# Side-chain replacements in a minibinder for a PepSY-like protein

The target is a beta-lactamase-inhibitor-like, PepSY-like protein from Bacteroidales.

Target sequence: MKRVIMIMAIATSVSFATQAINPVEKTINPQEVVTQDEFVVIEVKDLPAPVVESIRKTYAESVIKKAFVTQTEKKIYKVIIVTADQKEVTVLLNEKGEVVE

Starting binder: SPPLSDREIFRVAVRALLMLQDGESEDAVANFLRNVIREAGVRGAHRRRFKRKVMQDAEEMVDDKDYLRQMRRILRMV

Structure prediction before any mutation:
């Protein structure tokens, strides 16, 4: 009588593609202001120089990802930046580059 | 064992995009990237991976099509 030894080879190849890079840490954005002051997308190059200068002073080595402006008489700029720490930060500024709370 | 880590490549991509947003020329950015490659000893397949990762990082950091087109042109020169 032959004894058959069954070798169960469990080849469970769980391919975890380790996503080692998450270059942007998402923050929970405050809810968008649903008001009469709607934000319209603008190009980064169209930001007022004082706004860009303020961002550069406050957030060294930050890249401007996206920008918006209100259609109101006193314009408010909403600027989304990516910091060197891979964080997204949203900043509201007036035309003079002063942070608006 | 690549000569540059993913974190170092990310910071290189940040610097390159900052140069563009601050109005530096595509040639200046290309020279910056060539200097990084030379100083880190990046060669062959590591150079191709570096260029690909810089582009991937740029695509996640900016939504502006013009900056992304500029970066693509720059990386072809590098």
């Amino acid at each position: 009588m032959k004894r058959v030894i069954m070798i169960m080879a469990i080849a469970t190849s769980v391919s975890f593609a380790t996503q080692a890079i998450n270059p942007v840490e998402k923050t929970i954005n405050p809810q968008e202001v649903v008001t009469q002051d709607e934000f319209v997308v603008i190009e980064v190059k169209d930001l007022p120089a004082p706004v860009v200068e303020s961002i550069r002073k406050t957030y060294a080595e930050s890249v401007i990802k996206k920008a918006f402006v209100t259609q109101t008489e006193k314009k408010i700029y909403k600027v989304i930046i990516v910091t060197a720490d891979q964080k997204e930060v949203t900043v509201l500024l007036n035309e003079k580059g002063e942070v608006v709370e | 064992s690549p000569p540059l880590s993913d974190r170092e490549i990310f910071r290189v991509a940040v610097r390159a995009l900052l140069m563009l947003q601050d109005g530096e020329s595509e040639d200046a950015v290309a020279n910056f990237l060539r200097n990084v490659i030379r100083e880190a000893g990046v060669r062959g397949a590591h150079r191709r991976r570096f260029k690909r990762k810089v582009m991937q990082d740029a695509e996640e950091m900016v939504d502006d099509k013009d900056y992304l087109r500029q970066m693509r042109r720059i990386l072809r020169m590098v």

Every structure and outcome here comes from a predictive model, and none from a binding experiment.

## Step 1: F10Y

Phe10, in the binder's first helix, rests against target Ala84 and Gln86. Replacing it with tyrosine is expected to enhance affinity, and the variant becomes the incumbent, the design that subsequent replacements must beat.

Tyr10 keeps only the Gln86 contact, and binder Met61 loses touch with target Val82. A hydroxyl may suit the polar surroundings of a glutamine, but the contacts alone do not explain the gain.

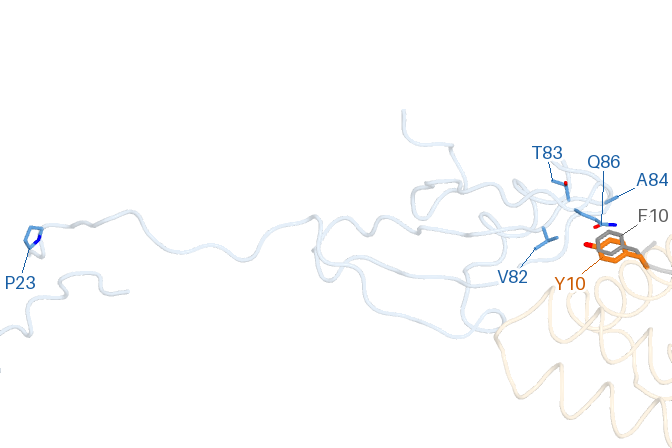
F10Y beside target Ala84 and Gln86, with the old side chain gray, the new one orange and target residues blue. These views use one predicted model apiece and draw its polar contacts as dashes; only those that persist from model to model count as bonds in the text.

## Step 2: Y10I

Binder Tyr10, lying against target Gln86, is changed to isoleucine. The result is a large predicted loss, so tyrosine stays.

The model cannot place this variant on the target with confidence. Since phenylalanine and tyrosine both work here, the site probably needs the reach and flat face of an aromatic ring.

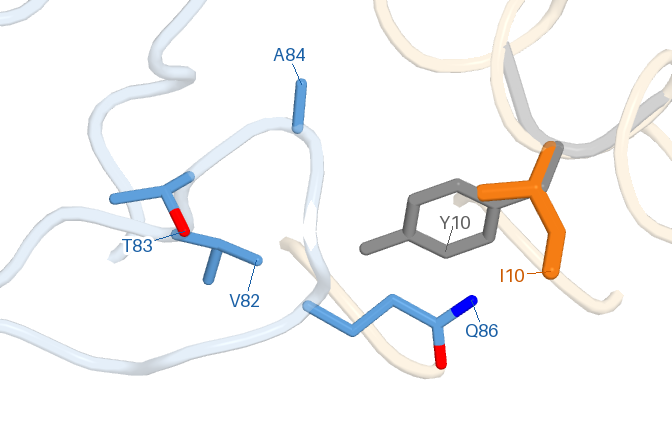
Y10I laid onto the earlier design's pose, near target Ala84 and Gln86.

## Step 3: M61I

Met61, in the binder's third helix, contacts target Val63. With isoleucine in its place, predicted affinity is essentially unchanged, and the incumbent stands.

Ile61 reaches both Val63 and Val82 of the target. Meanwhile binder Val14 picks up target Ala84, and binder Leu18 loses target Val63. These nonpolar contacts appear to be reshuffled without net benefit.

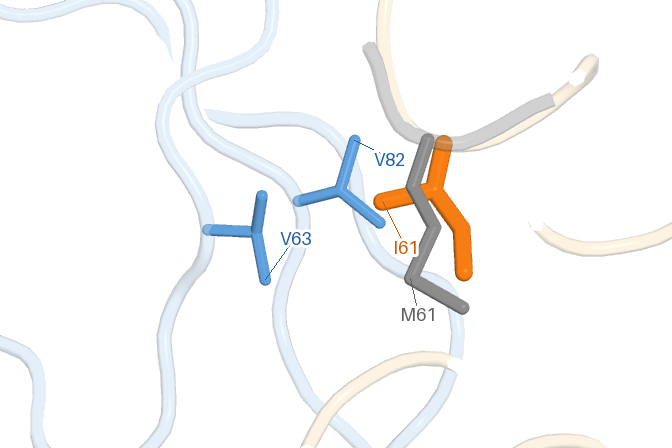
M61I with target Val63 and Val82.

## Step 4: M61I and V62T

This step pairs isoleucine at binder Met61, which touches target Val63, with threonine at binder Val62, a loop residue that only grazes target Val63, Ile64 and Lys65. The variant is predicted to bind much more weakly and is discarded.

Ile61 again meets both target valines, Thr62 remains peripheral, and binder Gln21 adds a contact with target Val63. Because M61I alone is neutral, suspicion falls on V62T, at least in this combination. The contacts offer no explanation, though a polar group might disturb the binder's own packing.

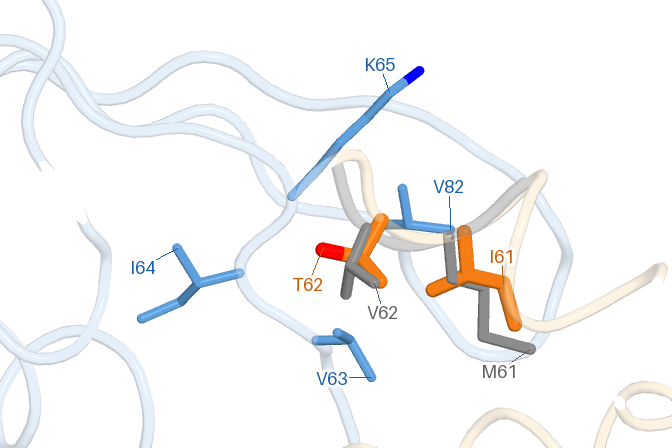
M61I and V62T near target Val63, Ile64, Lys65 and Val82.

## Step 5: R11Q and D63L

Two charges are removed. Arg11, in the binder's first helix, forms a salt bridge with target Glu61. Binder loop residue Asp63 forms one with target Lys66, and also lies against target Lys65, to which it is hydrogen-bonded backbone to backbone. The double replacement comes out far behind in the prediction.

Gln11 merely brushes target Ala84, and binder Val14 loses target Val63. Leu63 preserves the backbone bond and the packing against both lysines. The missing salt bridges are the likely cost, although their shares cannot be separated.

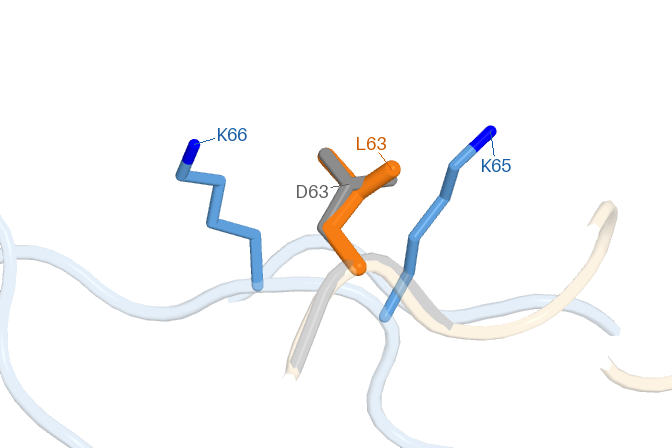
D63L with target Lys65 and Lys66, the old binder laid onto the new pose.

## Step 6: D22E and V62D

Asp22, in the binder's first helix, pairs with target Arg56 and is lengthened to glutamate. Binder Val62, at the fringe of target residues 63 to 65, becomes aspartate. Together they are expected to reduce affinity, and neither is kept.

Glu22 retains the salt bridge, and Asp62 still makes little contact. Binder Arg11 and Val14 gain some packing, but Leu18 loses target Glu61 and Val63, and the backbone bond from binder Asp63 to target Lys65 disappears. A charge at position 62 may distort the neighboring loop, though either replacement could be responsible.

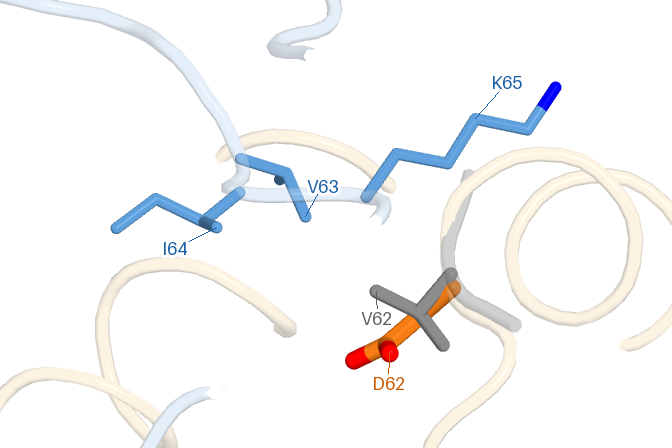
V62D near target Val63, Ile64 and Lys65.

## Step 7: Q21D

Gln21, in the binder's first helix, hydrogen-bonds to target Arg56 and to the backbone of target Ile64, while also packing against that isoleucine. Aspartate here is far inferior by the score.

No reliable complex emerges. A negative charge might seem suited to a nearby arginine, but aspartate is shorter than glutamine and lacks its amide hydrogen-bond donor, so it probably cannot make the same link to the target backbone.

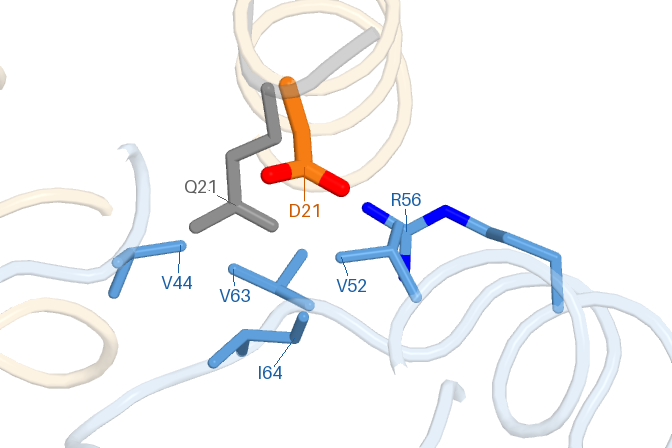
Q21D laid onto the earlier design's pose, near target Arg56, Val63 and Ile64.

## Step 8: R11M and L17M

Methionine replaces two residues of the binder's first helix: Arg11, the partner of target Glu61, and Leu17, which contacts target Val63. A large predicted loss follows, and the incumbent is retained.

The binder's placement becomes uncertain. As in step 5, removing Arg11 accompanies a steep decline, which suggests that its charge matters. Both steps include a second replacement, however, and altered packing at position 17 may contribute here.

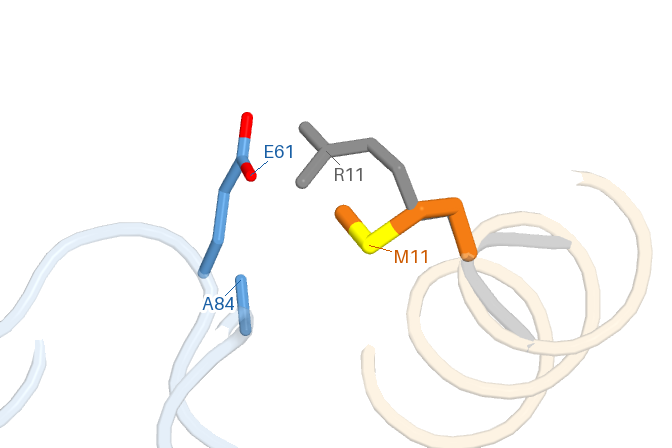
R11M laid onto the earlier design's pose, near target Glu61 and Ala84.

## Step 9: L18Y

Leu18, in the binder's first helix, sits against target Glu61 and Val63. The tyrosine variant is predicted to bind far more weakly and is set aside.

Tyr18 touches target Arg56, Ser62 and Val63 and hydrogen-bonds to the Ser62 backbone, while binder Arg7, Tyr10 and Arg11 make new contacts with target Glu61. Yet Tyr10 leaves target Gln86, and binder Gln21 loses its Arg56 bond and Ile64 packing. The larger ring seems to shift the helix, creating contacts at the expense of more useful ones.

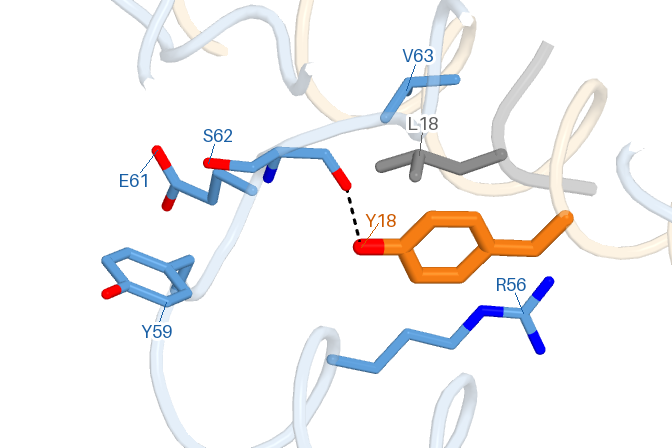
L18Y with target Arg56, Glu61, Ser62 and Val63.

## Step 10: Q21F and D22W

Phenylalanine replaces binder Gln21, which bonds to target Arg56 and Ile64, and tryptophan replaces binder Asp22, the salt-bridge partner of that same arginine. This pair is expected to reduce affinity sharply.

The model finds no dependable binding arrangement. Two bulky rings now stand where polar groups met the target, and this step alone cannot say which does more harm.

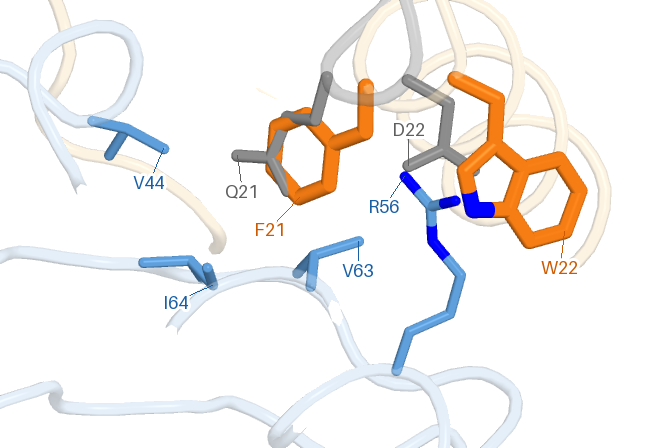
Q21F and D22W near target Arg56, Val63 and Ile64.

## Step 11: Q21F

Phenylalanine is now introduced alone at binder Gln21, in place of the amide that links target Arg56 and Ile64. It too falls far behind the incumbent in the prediction.

Again the complex cannot be modelled confidently, so Q21F is sufficient to account for step 10. A phenyl ring offers nonpolar surface but presumably cannot compensate for the hydrogen bonds it removes.

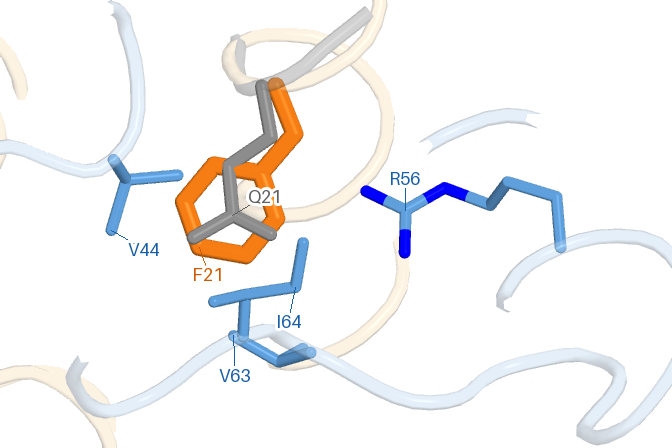
Q21F laid onto the earlier design's pose, near target Arg56, Val63 and Ile64.

## Step 12: D22W

Tryptophan alone replaces binder Asp22, the charged partner of target Arg56. The predicted loss is clear, though smaller than with Q21F, and aspartate stays.

Trp22 lies against Arg56 without a salt bridge. Binder Gln21 loses its bond to that arginine, and binder Leu18 and Met61 both lose target Val63. The bulky indole may be displacing its neighbors, so the missing charge need not be the cause.

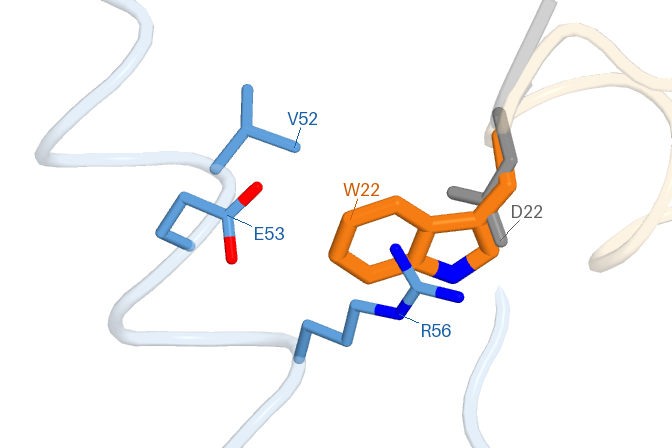
D22W with target Val52, Glu53 and Arg56.

## Step 13: V14H

Val14, in the binder's first helix, contacts only target Val63. With histidine here, the binder is predicted to bind more tightly, and this variant becomes the incumbent.

His14 packs against target Glu61, Val63, Val82, Thr83 and Ala84, and is modelled within hydrogen-bonding reach of the backbone at all but Val63. A ring with polar nitrogens seems to fill this site while engaging backbone groups that valine cannot. That apparently outweighs the loss of the target Val63 contacts of binder Leu18 and Met61, and of the bond between binder Gln21 and target Arg56.

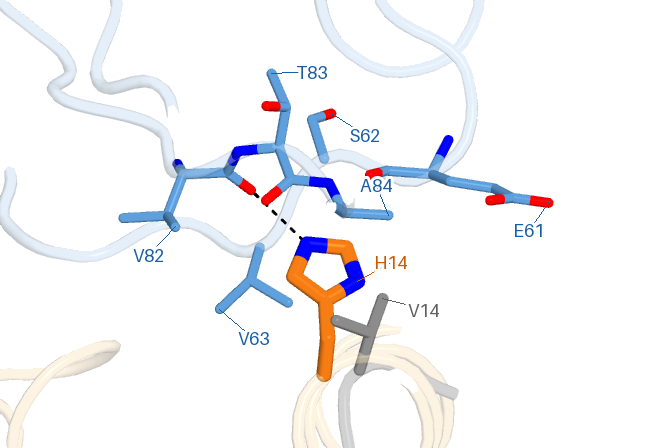
V14H among target Glu61, Val63, Val82, Thr83 and Ala84.

## Step 14: Q21T

In the new incumbent, binder Gln21 rests on target Val63 and Ile64 and still bonds to the Ile64 backbone. Threonine is expected to reduce affinity greatly, so glutamine remains.

Thr21 only skims target Arg56. Binder His14 also loses target Glu61, and binder Tyr67 loses target Val44. Although polar, threonine is probably too short to reach the target strand.

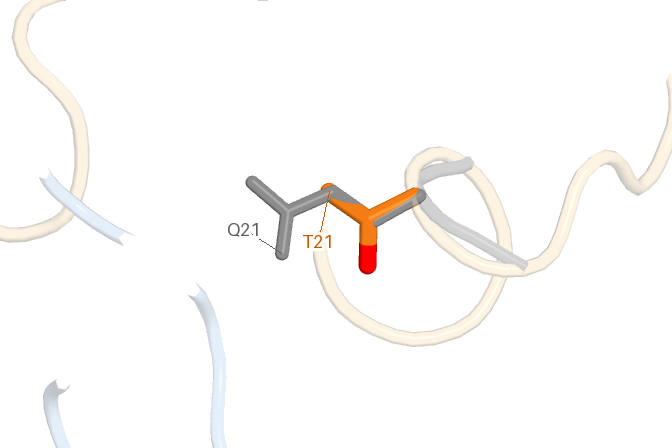
Q21T, with the old binder laid onto the new pose and no target residue close enough to be drawn.

## Step 15: Q21H

Histidine next takes the place of binder Gln21 against target Val63 and the Ile64 backbone. The variant is markedly inferior by the score and is dropped.

Its position on the target is unresolved. Histidine can donate and accept hydrogen bonds, but its rigid ring probably cannot present them as glutamine does. Taken with aspartate, phenylalanine and threonine, this points to a need for both the length and the geometry of the glutamine side chain.

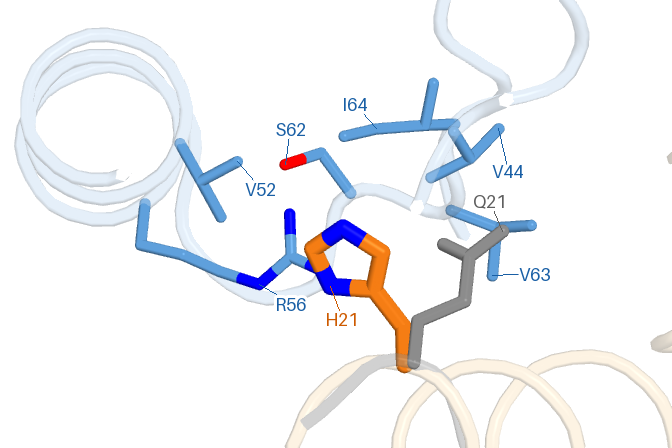
Q21H laid onto the earlier design's pose, near target Arg56, Val63 and Ile64.

## Step 16: D22L and M61I

Leucine replaces binder Asp22, still paired with target Arg56. Isoleucine replaces binder Met61, now only in glancing contact with target Val63, Ile64, Lys65 and Val82. The combination yields a predicted gain and becomes the incumbent.

Leu22 packs against Arg56, binder Gln21 recovers its bond to that arginine, and Ile61 contacts target Val63 and Val82. Binder His14 gives up target Glu61, and binder Asp63 no longer packs against target Lys65. Leucine may fit beside the arginine without tryptophan's crowding, while isoleucine restores packing lost in step 13. Neither replacement is tested alone alongside His14, so the credit cannot be assigned.

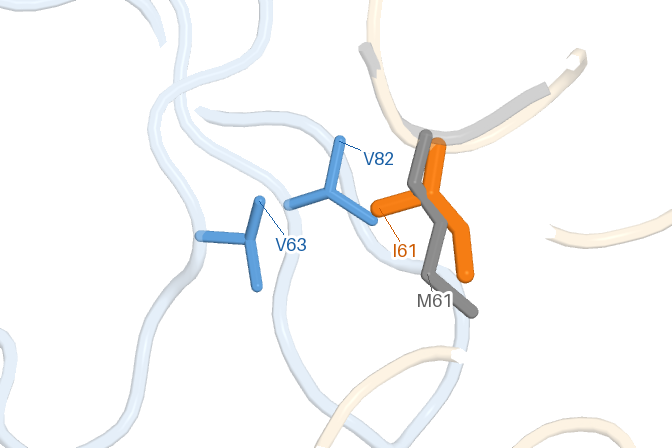
M61I with target Val63 and Val82.

## The resulting design

The best design carries F10Y, V14H, D22L and M61I. It comes out far ahead of the starting binder in the prediction, and its interface is modelled with confidence.

Final binder: SPPLSDREIYRVAHRALLMLQLGESEDAVANFLRNVIREAGVRGAHRRRFKRKVMQDAEEIVDDKDYLRQMRRILRMV

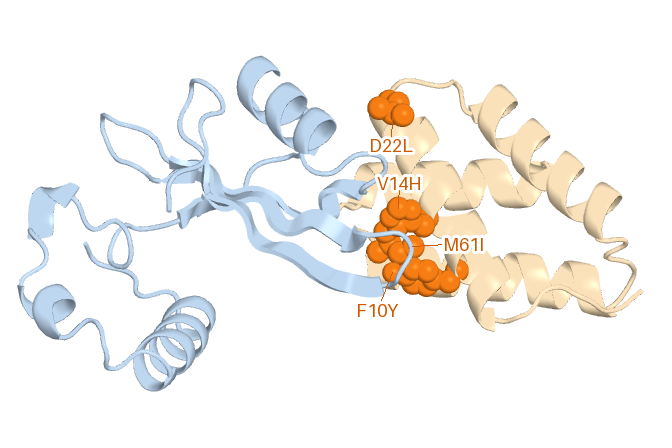
The final complex, with the target pale blue, the binder pale orange and side chains that differ from the start shown as orange spheres.

## What this target wants from a binder

The predictions favor a binder whose first helix combines close packing with hydrogen bonds to the target backbone. Glutamine at binder position 21, linking target Ile64 and Arg56, is the clearest requirement. Histidine at 14 suits the backbone of target Val82 to Ala84, and an aromatic ring at 10, preferably tyrosine, suits target Gln86.

Around target Val63, the models favor moderately sized nonpolar side chains, with leucine at binder positions 17 and 18 and isoleucine or methionine at 61. Position 22 can do without its charge, at least when leucine there is paired with Ile61. On evidence from double replacements only, it is prudent to keep binder Val62, Arg11 (finally paired with target Asp85) and Asp63, which bonds to the backbone of target Lys65 and pairs with Lys66.

The predictions argue against replacing binder Gln21, putting isoleucine at 10, introducing a polar side chain at 62, or placing bulky rings at 18 or 22, where new contacts come at the cost of existing ones.